Mutations in a minibinder against an SMI1/KNR4 family protein

The binder covers a patch of an SMI1/KNR4 family protein from Enterobacterales where a strand meets neighboring loops and helices. This surface mixes acidic and aromatic side chains with small polar residues, glycines and an arginine.

Target sequence: MRFFIGDDGYPSIEANGDFRILIDFLKDDIQRSIYGVNEFIEACKLVRSGSLPFWEGTGNSHTITIKPNGVEIFNEYTEESMIVSSIDEFEGYLEKWKHLISNTSSL

Starting sequence of the 87-residue minibinder: MSEREEREIRKRVRLMAESLRERRILNFTPEEIKEEGEKALEGKYPVEVVREGNRFLIVFTGPVIVKAELIKNPNGNYRLTMRLQRR

The two are predicted to dock like this:
């Protein structure tokens, strides 16, 4: 999985098709929002710590369900989903996206 | 409330947010957002709206509680987040 800035200056990810739903979530629901990515990172921390038994939230296009044993990314338009097998893995993708979008104005 | 009913609520709130994004209006007031929220759920749920800087916090109170945020992006688009809280 490769995080990069595309030719149009927009942040993107190169990955196999199994990651399509995650990529769409990052691009459509978070976009370039530091505030948005931080909301999901905080949700990951709250569930991991046991402060919440689970967290569920819906953005522009996707519903994210964070549980101690993994994360579901559900597309509200296609009704397809993918599972990220741990909170740590999902938070890792959020942190990489956050790093990428933090740098987009420096192109 | 059934999963189907919750999905319909999420859909209606998403469509409200989409409609606001398409209007290109830069200066919605909390009252205008409240009116749109009332339309979205057909006036069935009381709607409270508070502005906090560049975002609106919207609470729909019914059989479930819907907590939504609309955040204005620099390009004039609104980004939605919402959570349903079962009562």
């Amino acid at each position: 999985m490769r995080f990069f800035i595309g030719d149009d200056g927009y942040p993107s990810i190169e990955a196999n098709g199994d990651f399509r739903i995650l990529i769409d979530f990052l691009k459509d629901d978070i976009q370039r929002s530091i505030y948005g990515v931080n909301e999901f990172i905080e949700a990951c921390k709250l569930v991991r710590s046991g402060s919440l038994p689970f967290w569920e939230g819906t953005g522009n296009s996707h519903t994210i369900t964070i549980k101690p044993n993994g994360v579901e990314i559900f597309n509200e338009y296609t009704e397809e989903s993918m599972i990220v097998s741990s909170i740590d893995e999902f938070e890792g993708y959020l942190e990489k996206w956050k790093h990428l979008i933090s740098n987009t104005s420096s192109l | 409330m059934s999963e189907r009913e919750e999905r319909e609520i999420r859909k209606r709130v998403r469509l409200m947010a989409e409609s606001l994004r398409e209007r290109r209006i830069l200066n919605f007031t909390p009252e205008e957002i409240k009116e749109e929220g009332e339309k979205a759920l057909e006036g069935k749920y009381p709607v409270e709206v508070v502005r906090e800087g560049n975002r609106f916090l919207i609470v729909f109170t019914g059989p479930v509680i819907v907590k939504a945020e609309l955040i204005k992006n620099p390009n004039g688009n609104y980004r939605l987040t919402m959570r349903l809280q079962r009562r």

All structures and outcomes here come from computed predictions, not from measurements. Each variant is made from, and compared with, the reference: the best design so far, initially the starting sequence.

Would the E69R, N73H, T81K variant be predicted to bind better or worse than the reference? Far worse, with no reliable placement on the target. In the reference, binder Glu69 and Asn73 hydrogen-bond to target Tyr35 and Gln31, respectively, while binder Thr81 grazes target Glu39, Thr58 and Gly59. Lost bonds or crowding by lysine could be responsible, but the mutations cannot be judged separately.

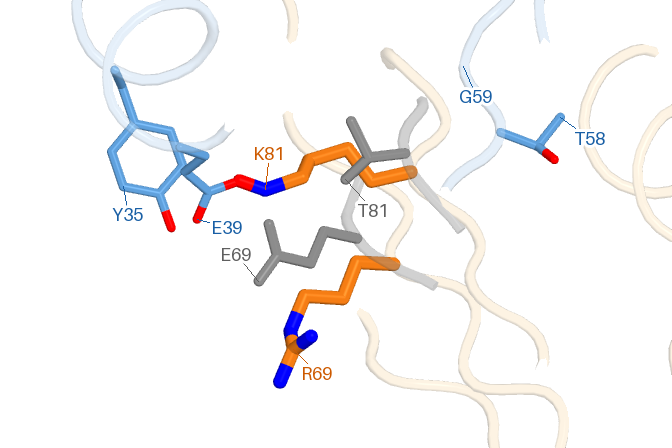
T81K and E69R near target Tyr35, Glu39, Thr58 and Gly59, with old side chains gray, new ones orange and target residues blue. Each close-up shows one of several predicted models, with close polar atoms joined by dashes; the text follows the consensus of the predictions, so the two can differ.

True or false: with R14K, E69D and R79K, predicted binding falls below that of the reference? True, by a wide margin, and no dependable complex emerges. Originally, binder Arg14 meets target Glu76 and Tyr77, binder Glu69 reaches target Tyr35, and binder Arg79 lies against target Ile30 and Ser33. Each mutation preserves charge, suggesting that length or shape matters somewhere among these positions.

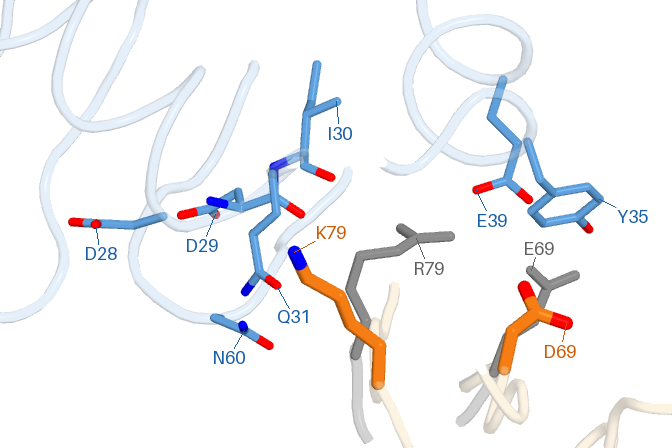
R79K and E69D, overlaid on the earlier pose, near target Asp29, Ile30, Tyr35 and Glu39.

With R10T, R79K and M82E, is modelled binding tightened or loosened? Greatly loosened, leaving the binder's position uncertain. Besides altering binder Arg79, this variant replaces binder Arg10 and Met82, which both rest on target Thr58; Arg10 also forms a salt bridge with target Glu76. Burying a charge in place of methionine may be costly, though any of the mutations could contribute.

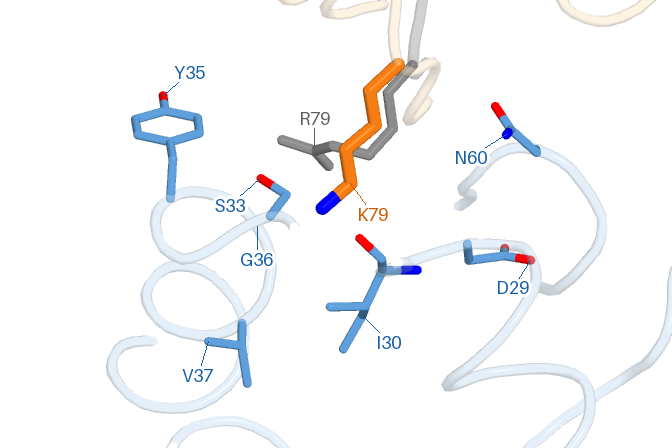
R79K, overlaid on the earlier pose, near target Asp29, Ile30 and Ser33.

Do R10N, E69K and Y78F together hurt or help predicted binding? They hurt badly, and no convincing fit remains. Asparagine cannot reproduce binder Arg10's salt bridge, lysine reverses binder Glu69's charge, and phenylalanine removes the hydroxyl of binder Tyr78, which brushes target Asn60. Which change matters most is unresolved.

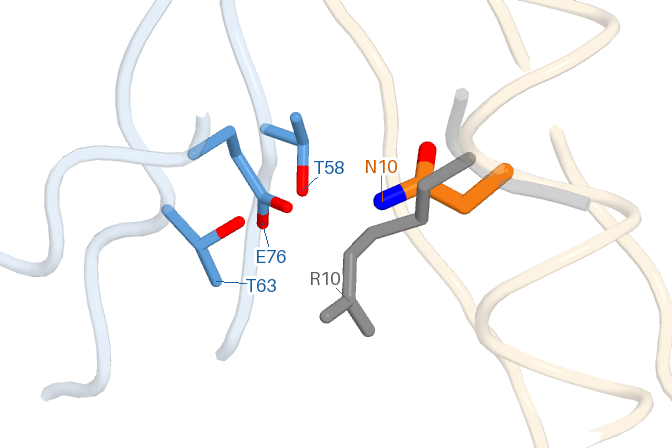
R10N, overlaid on the earlier pose, near target Thr58, Thr63 and Glu76.

Would R14S alone be expected to bind better or worse than the reference? Far worse, with no trustworthy complex. Arg14, in the binder's first helix, leans on target Glu76 and hydrogen-bonds to target Tyr77. Serine is probably too short to span that gap. The starting design remains the reference.

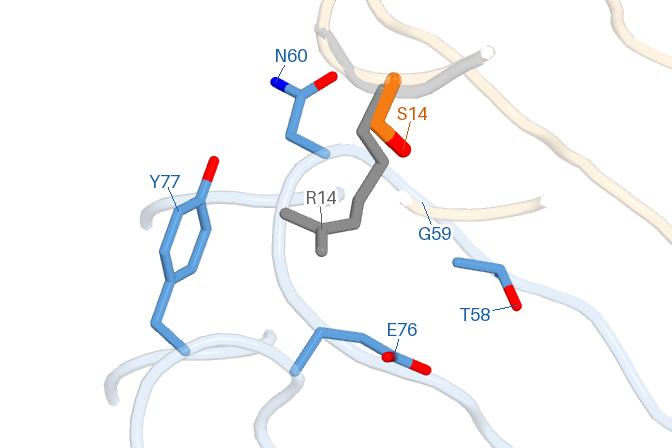
R14S, overlaid on the earlier pose, near target Asn60, Glu76 and Tyr77.

True or false: with T81S, the binder is predicted to bind less well than the reference? False; predicted binding is far better. In the binder's fourth strand, Thr81 only skims the target, whereas Ser81 hydrogen-bonds to target Glu39. Binder Glu18 also gains a hydrogen bond to target Tyr77, and binder Leu80 settles against target Gly59. Dropping threonine's methyl group may let the strand seat more closely. T81S is carried forward.

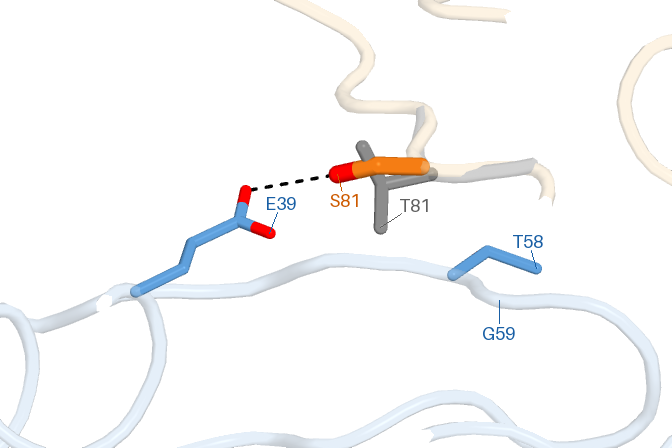
T81S beside target Glu39, Thr58 and Gly59.

With M82S, is predicted binding tightened or loosened? Sharply loosened, with no reliable docking. Binder Met82 pairs its backbone with that of target Thr58 and also packs against that residue. Serine retains the backbone groups, so the likely loss is the nonpolar bulk supporting this strand pairing.

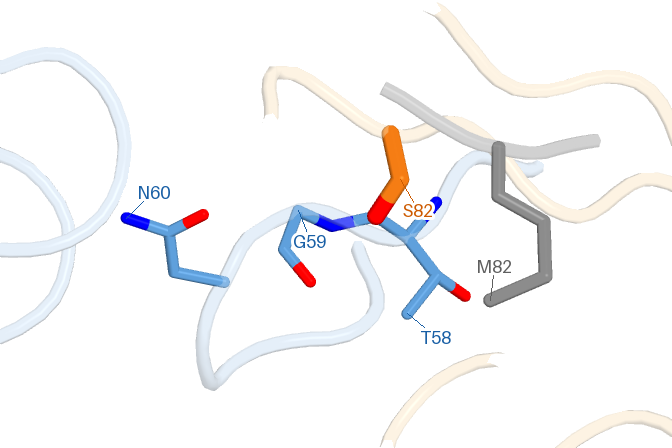
M82S, overlaid on the earlier pose, near target Thr58, Gly59 and Asn60.

Does R14A hurt or help computed binding? It hurts severely, and the binder has no assured placement. In the current reference, binder Arg14 lies against target Asn60 and Glu76 and hydrogen-bonds to target Tyr77. Alanine, like serine, presumably leaves this space unfilled.

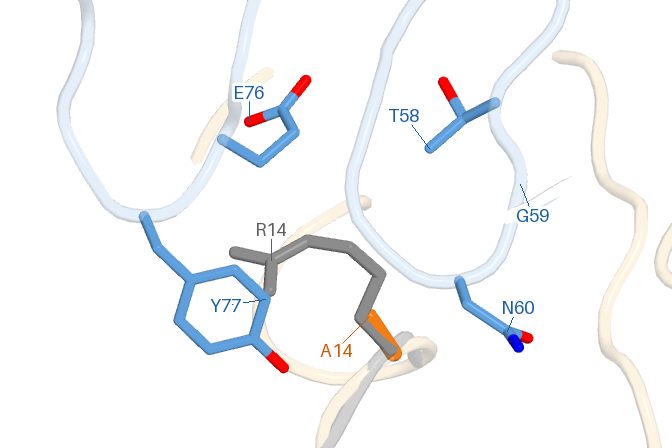
R14A, overlaid on the earlier pose, near target Asn60, Glu76 and Tyr77.

Would the N77D variant be predicted to bind better or worse than the reference? Far better. Asn77, in the binder's fourth strand, has no consistent target partner. Asp77 rests against target Gln31 and engages target Arg32 through a salt bridge and a hydrogen bond to its backbone. Binder Asn75 gains contact with that arginine too. A negative charge of nearly unchanged size seems to secure this target loop. N77D joins T81S in the reference.

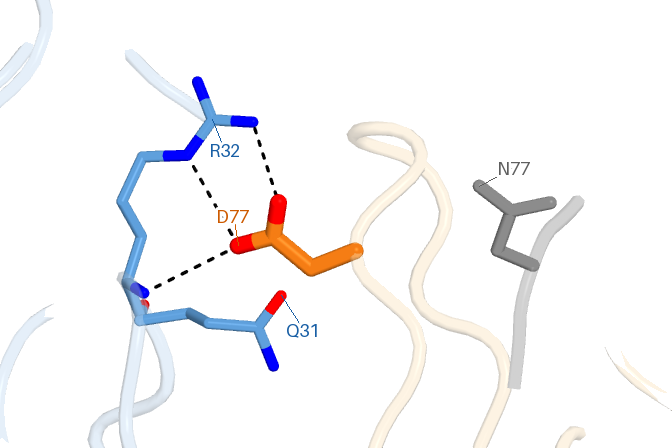
N77D beside target Gln31 and Arg32, with the old binder overlaid on the new pose.

True or false: with N73D, predicted binding falls short of the reference? True, it is worse. In the binder's third strand, Asp73 turns a glancing contact with target Ser33 into a hydrogen bond. However, binder Arg79 gives up a salt bridge to target Glu39 and a bond to target Asp29's backbone, gaining contacts with target Ile30 and Ser33. That exchange may outweigh the local gain. The variant is set aside.

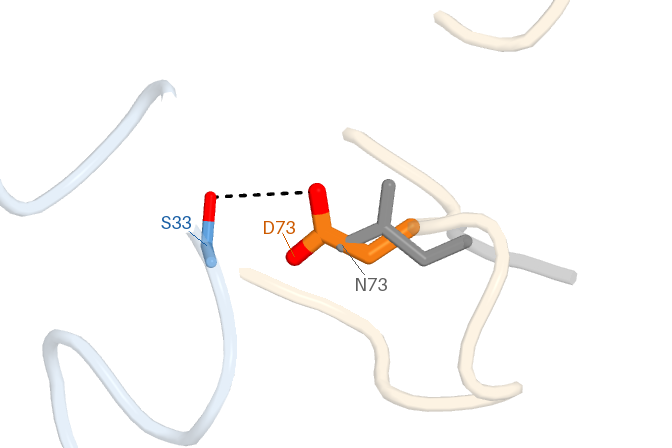
N73D beside target Ser33.

With R21F, is modelled binding tightened or loosened? Seemingly neither. Binder Arg21, in the first helix, has no lasting target contact in this reference, and Phe21 only brushes target Asn60. Contacts shift around binder Asp77 and Arg79 with little apparent net effect, and the reference stands.

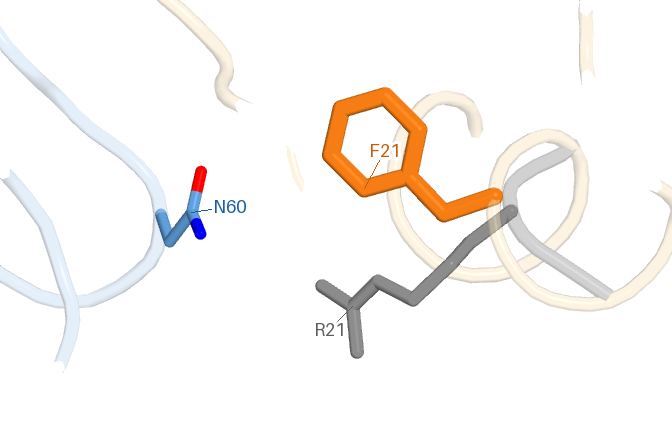
R21F beside target Asn60.

Do R14I, R21F and N73D together hurt or help predicted binding? They help. Binder Ile14 gives up arginine's hydrogen bond but nestles among target Thr58, Asn60, Ser61, Glu76 and Tyr77, while binder Phe21 and Asp73 hardly reach the target. Binder Arg7 and Lys11 gain salt bridges to target Glu76 and Glu79, respectively; losses include binder Arg10's bridge to target Glu76. Since R21F alone is neutral and N73D alone unfavorable, isoleucine's branched bulk is a plausible explanation, though it is never tested alone. All three mutations enter the reference.

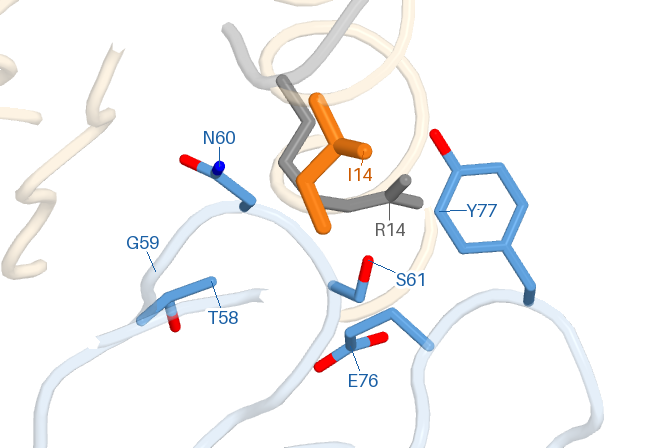
R14I among target Thr58, Asn60, Ser61, Glu76 and Tyr77.

Would the K11Y variant be expected to bind better or worse than the reference? Neither; about the same. Binder Lys11's salt bridge with target Glu79 gives way to tyrosine packing against target Glu76 and Tyr77, and binder Arg10 switches its bridge from target Glu56 to Glu76. These trades appear to balance, so lysine stays.

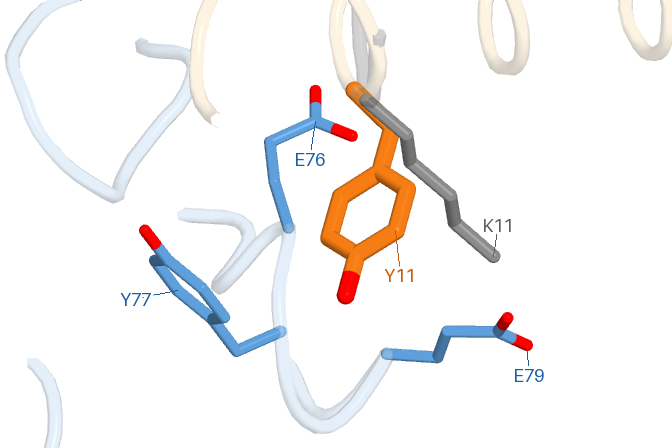
K11Y near target Glu76, Tyr77 and Glu79.

True or false: with R83P, the binder is predicted to bind less well than the reference? True, far less well, with no credible bound arrangement. Binder Arg83 lies against target Trp55 and hydrogen-bonds to target Glu56's backbone. Proline lacks both the long side chain and a backbone NH, and probably distorts the fourth strand. Arginine stays.

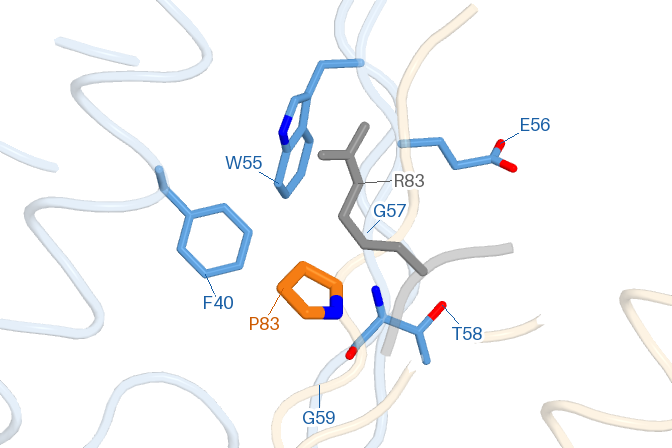
R83P, overlaid on the earlier pose, near target Trp55, Glu56 and Thr58.

With G37A, is predicted binding tightened or loosened? Neither, by the look of it. This position in the binder's second helix makes no persistent target contact with either residue. Alanine generally suits helices better, but no advantage shows here, and glycine is kept.

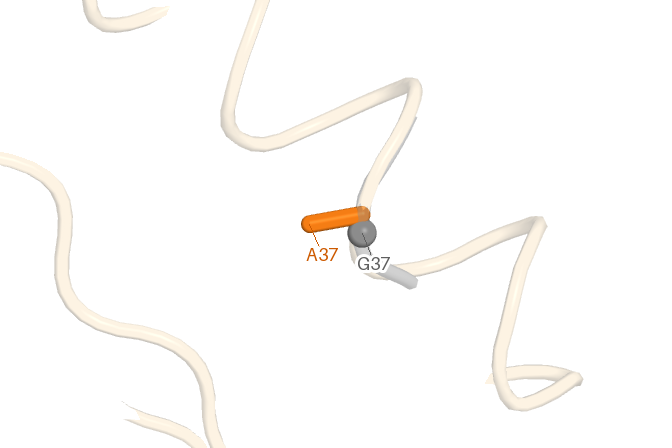
G37A, with no target residue close enough to draw.

Does V13I hurt or help computed binding? Neither. Although next to Ile14 in the binder's first helix, neither valine nor isoleucine steadily engages the target, which may explain why the extra carbon is tolerated. The reference is unchanged.

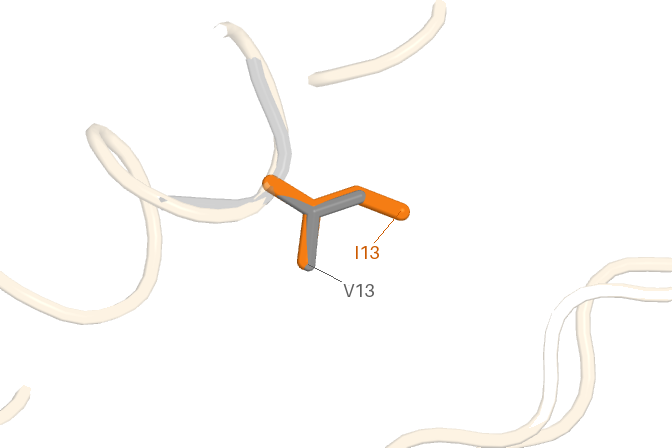
V13I, with no target residue near enough to show.

Would the E18D variant be predicted to bind better or worse than the reference? About the same. Binder Glu18, in the first helix, hydrogen-bonds to target Tyr77, which the shorter aspartate only grazes. That bond therefore seems dispensable, though glutamate is retained.

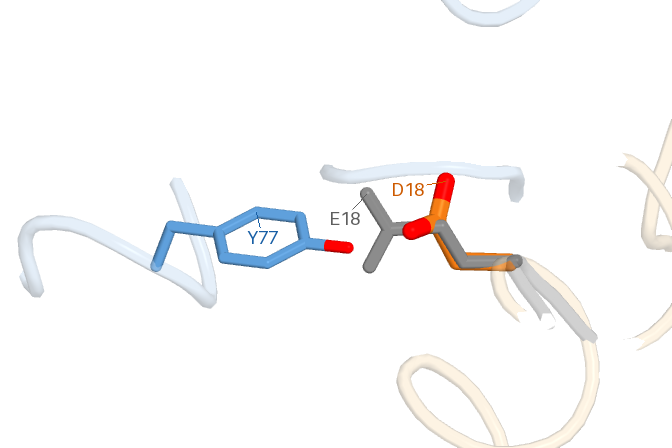
E18D beside target Tyr77.

The best design overall carries R14I, R21F, N73D, N77D and T81S, and is predicted to bind far better than the start, with a confidently modelled interface.

Its sequence: MSEREEREIRKRVILMAESLFERRILNFTPEEIKEEGEKALEGKYPVEVVREGNRFLIVFTGPVIVKAELIKDPNGDYRLSMRLQRR

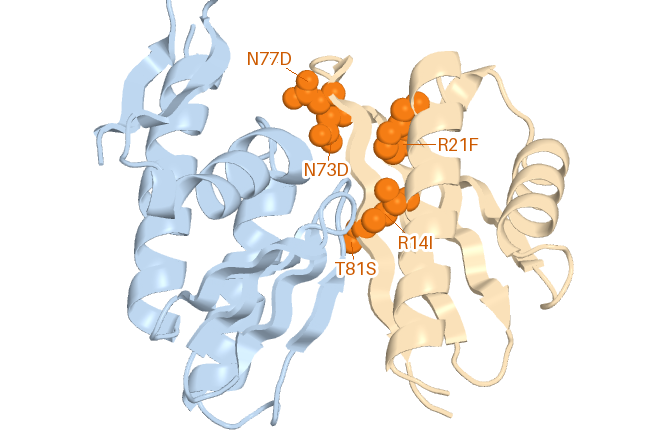
The final complex, with the target pale blue, the binder pale orange and side chains that differ from the start as orange spheres.

The predictions favor a binder whose fourth strand makes backbone hydrogen bonds to target Thr58 and Asn60. Along that binder strand, they favor an acidic Asp77 facing target Arg32, a small Ser81 near target Glu39, a nonpolar Met82 against target Thr58, and a long Arg83 against target Trp55. Binder Tyr78, Arg79 and Leu80 add contacts, although their side-chain needs are not isolated.

On the binder's first helix, the predictions favor a substantial side chain at position 14, isoleucine in the best design, with basic residues nearby facing target Glu56, Glu76 and Glu79. Binder positions 11, 13, 18, 21 and 37 tolerate the substitutions tried. The changes to avoid in the binder are serine or alanine at 14, serine at 82, proline at 83, and aspartate at 73 without its accompanying mutations.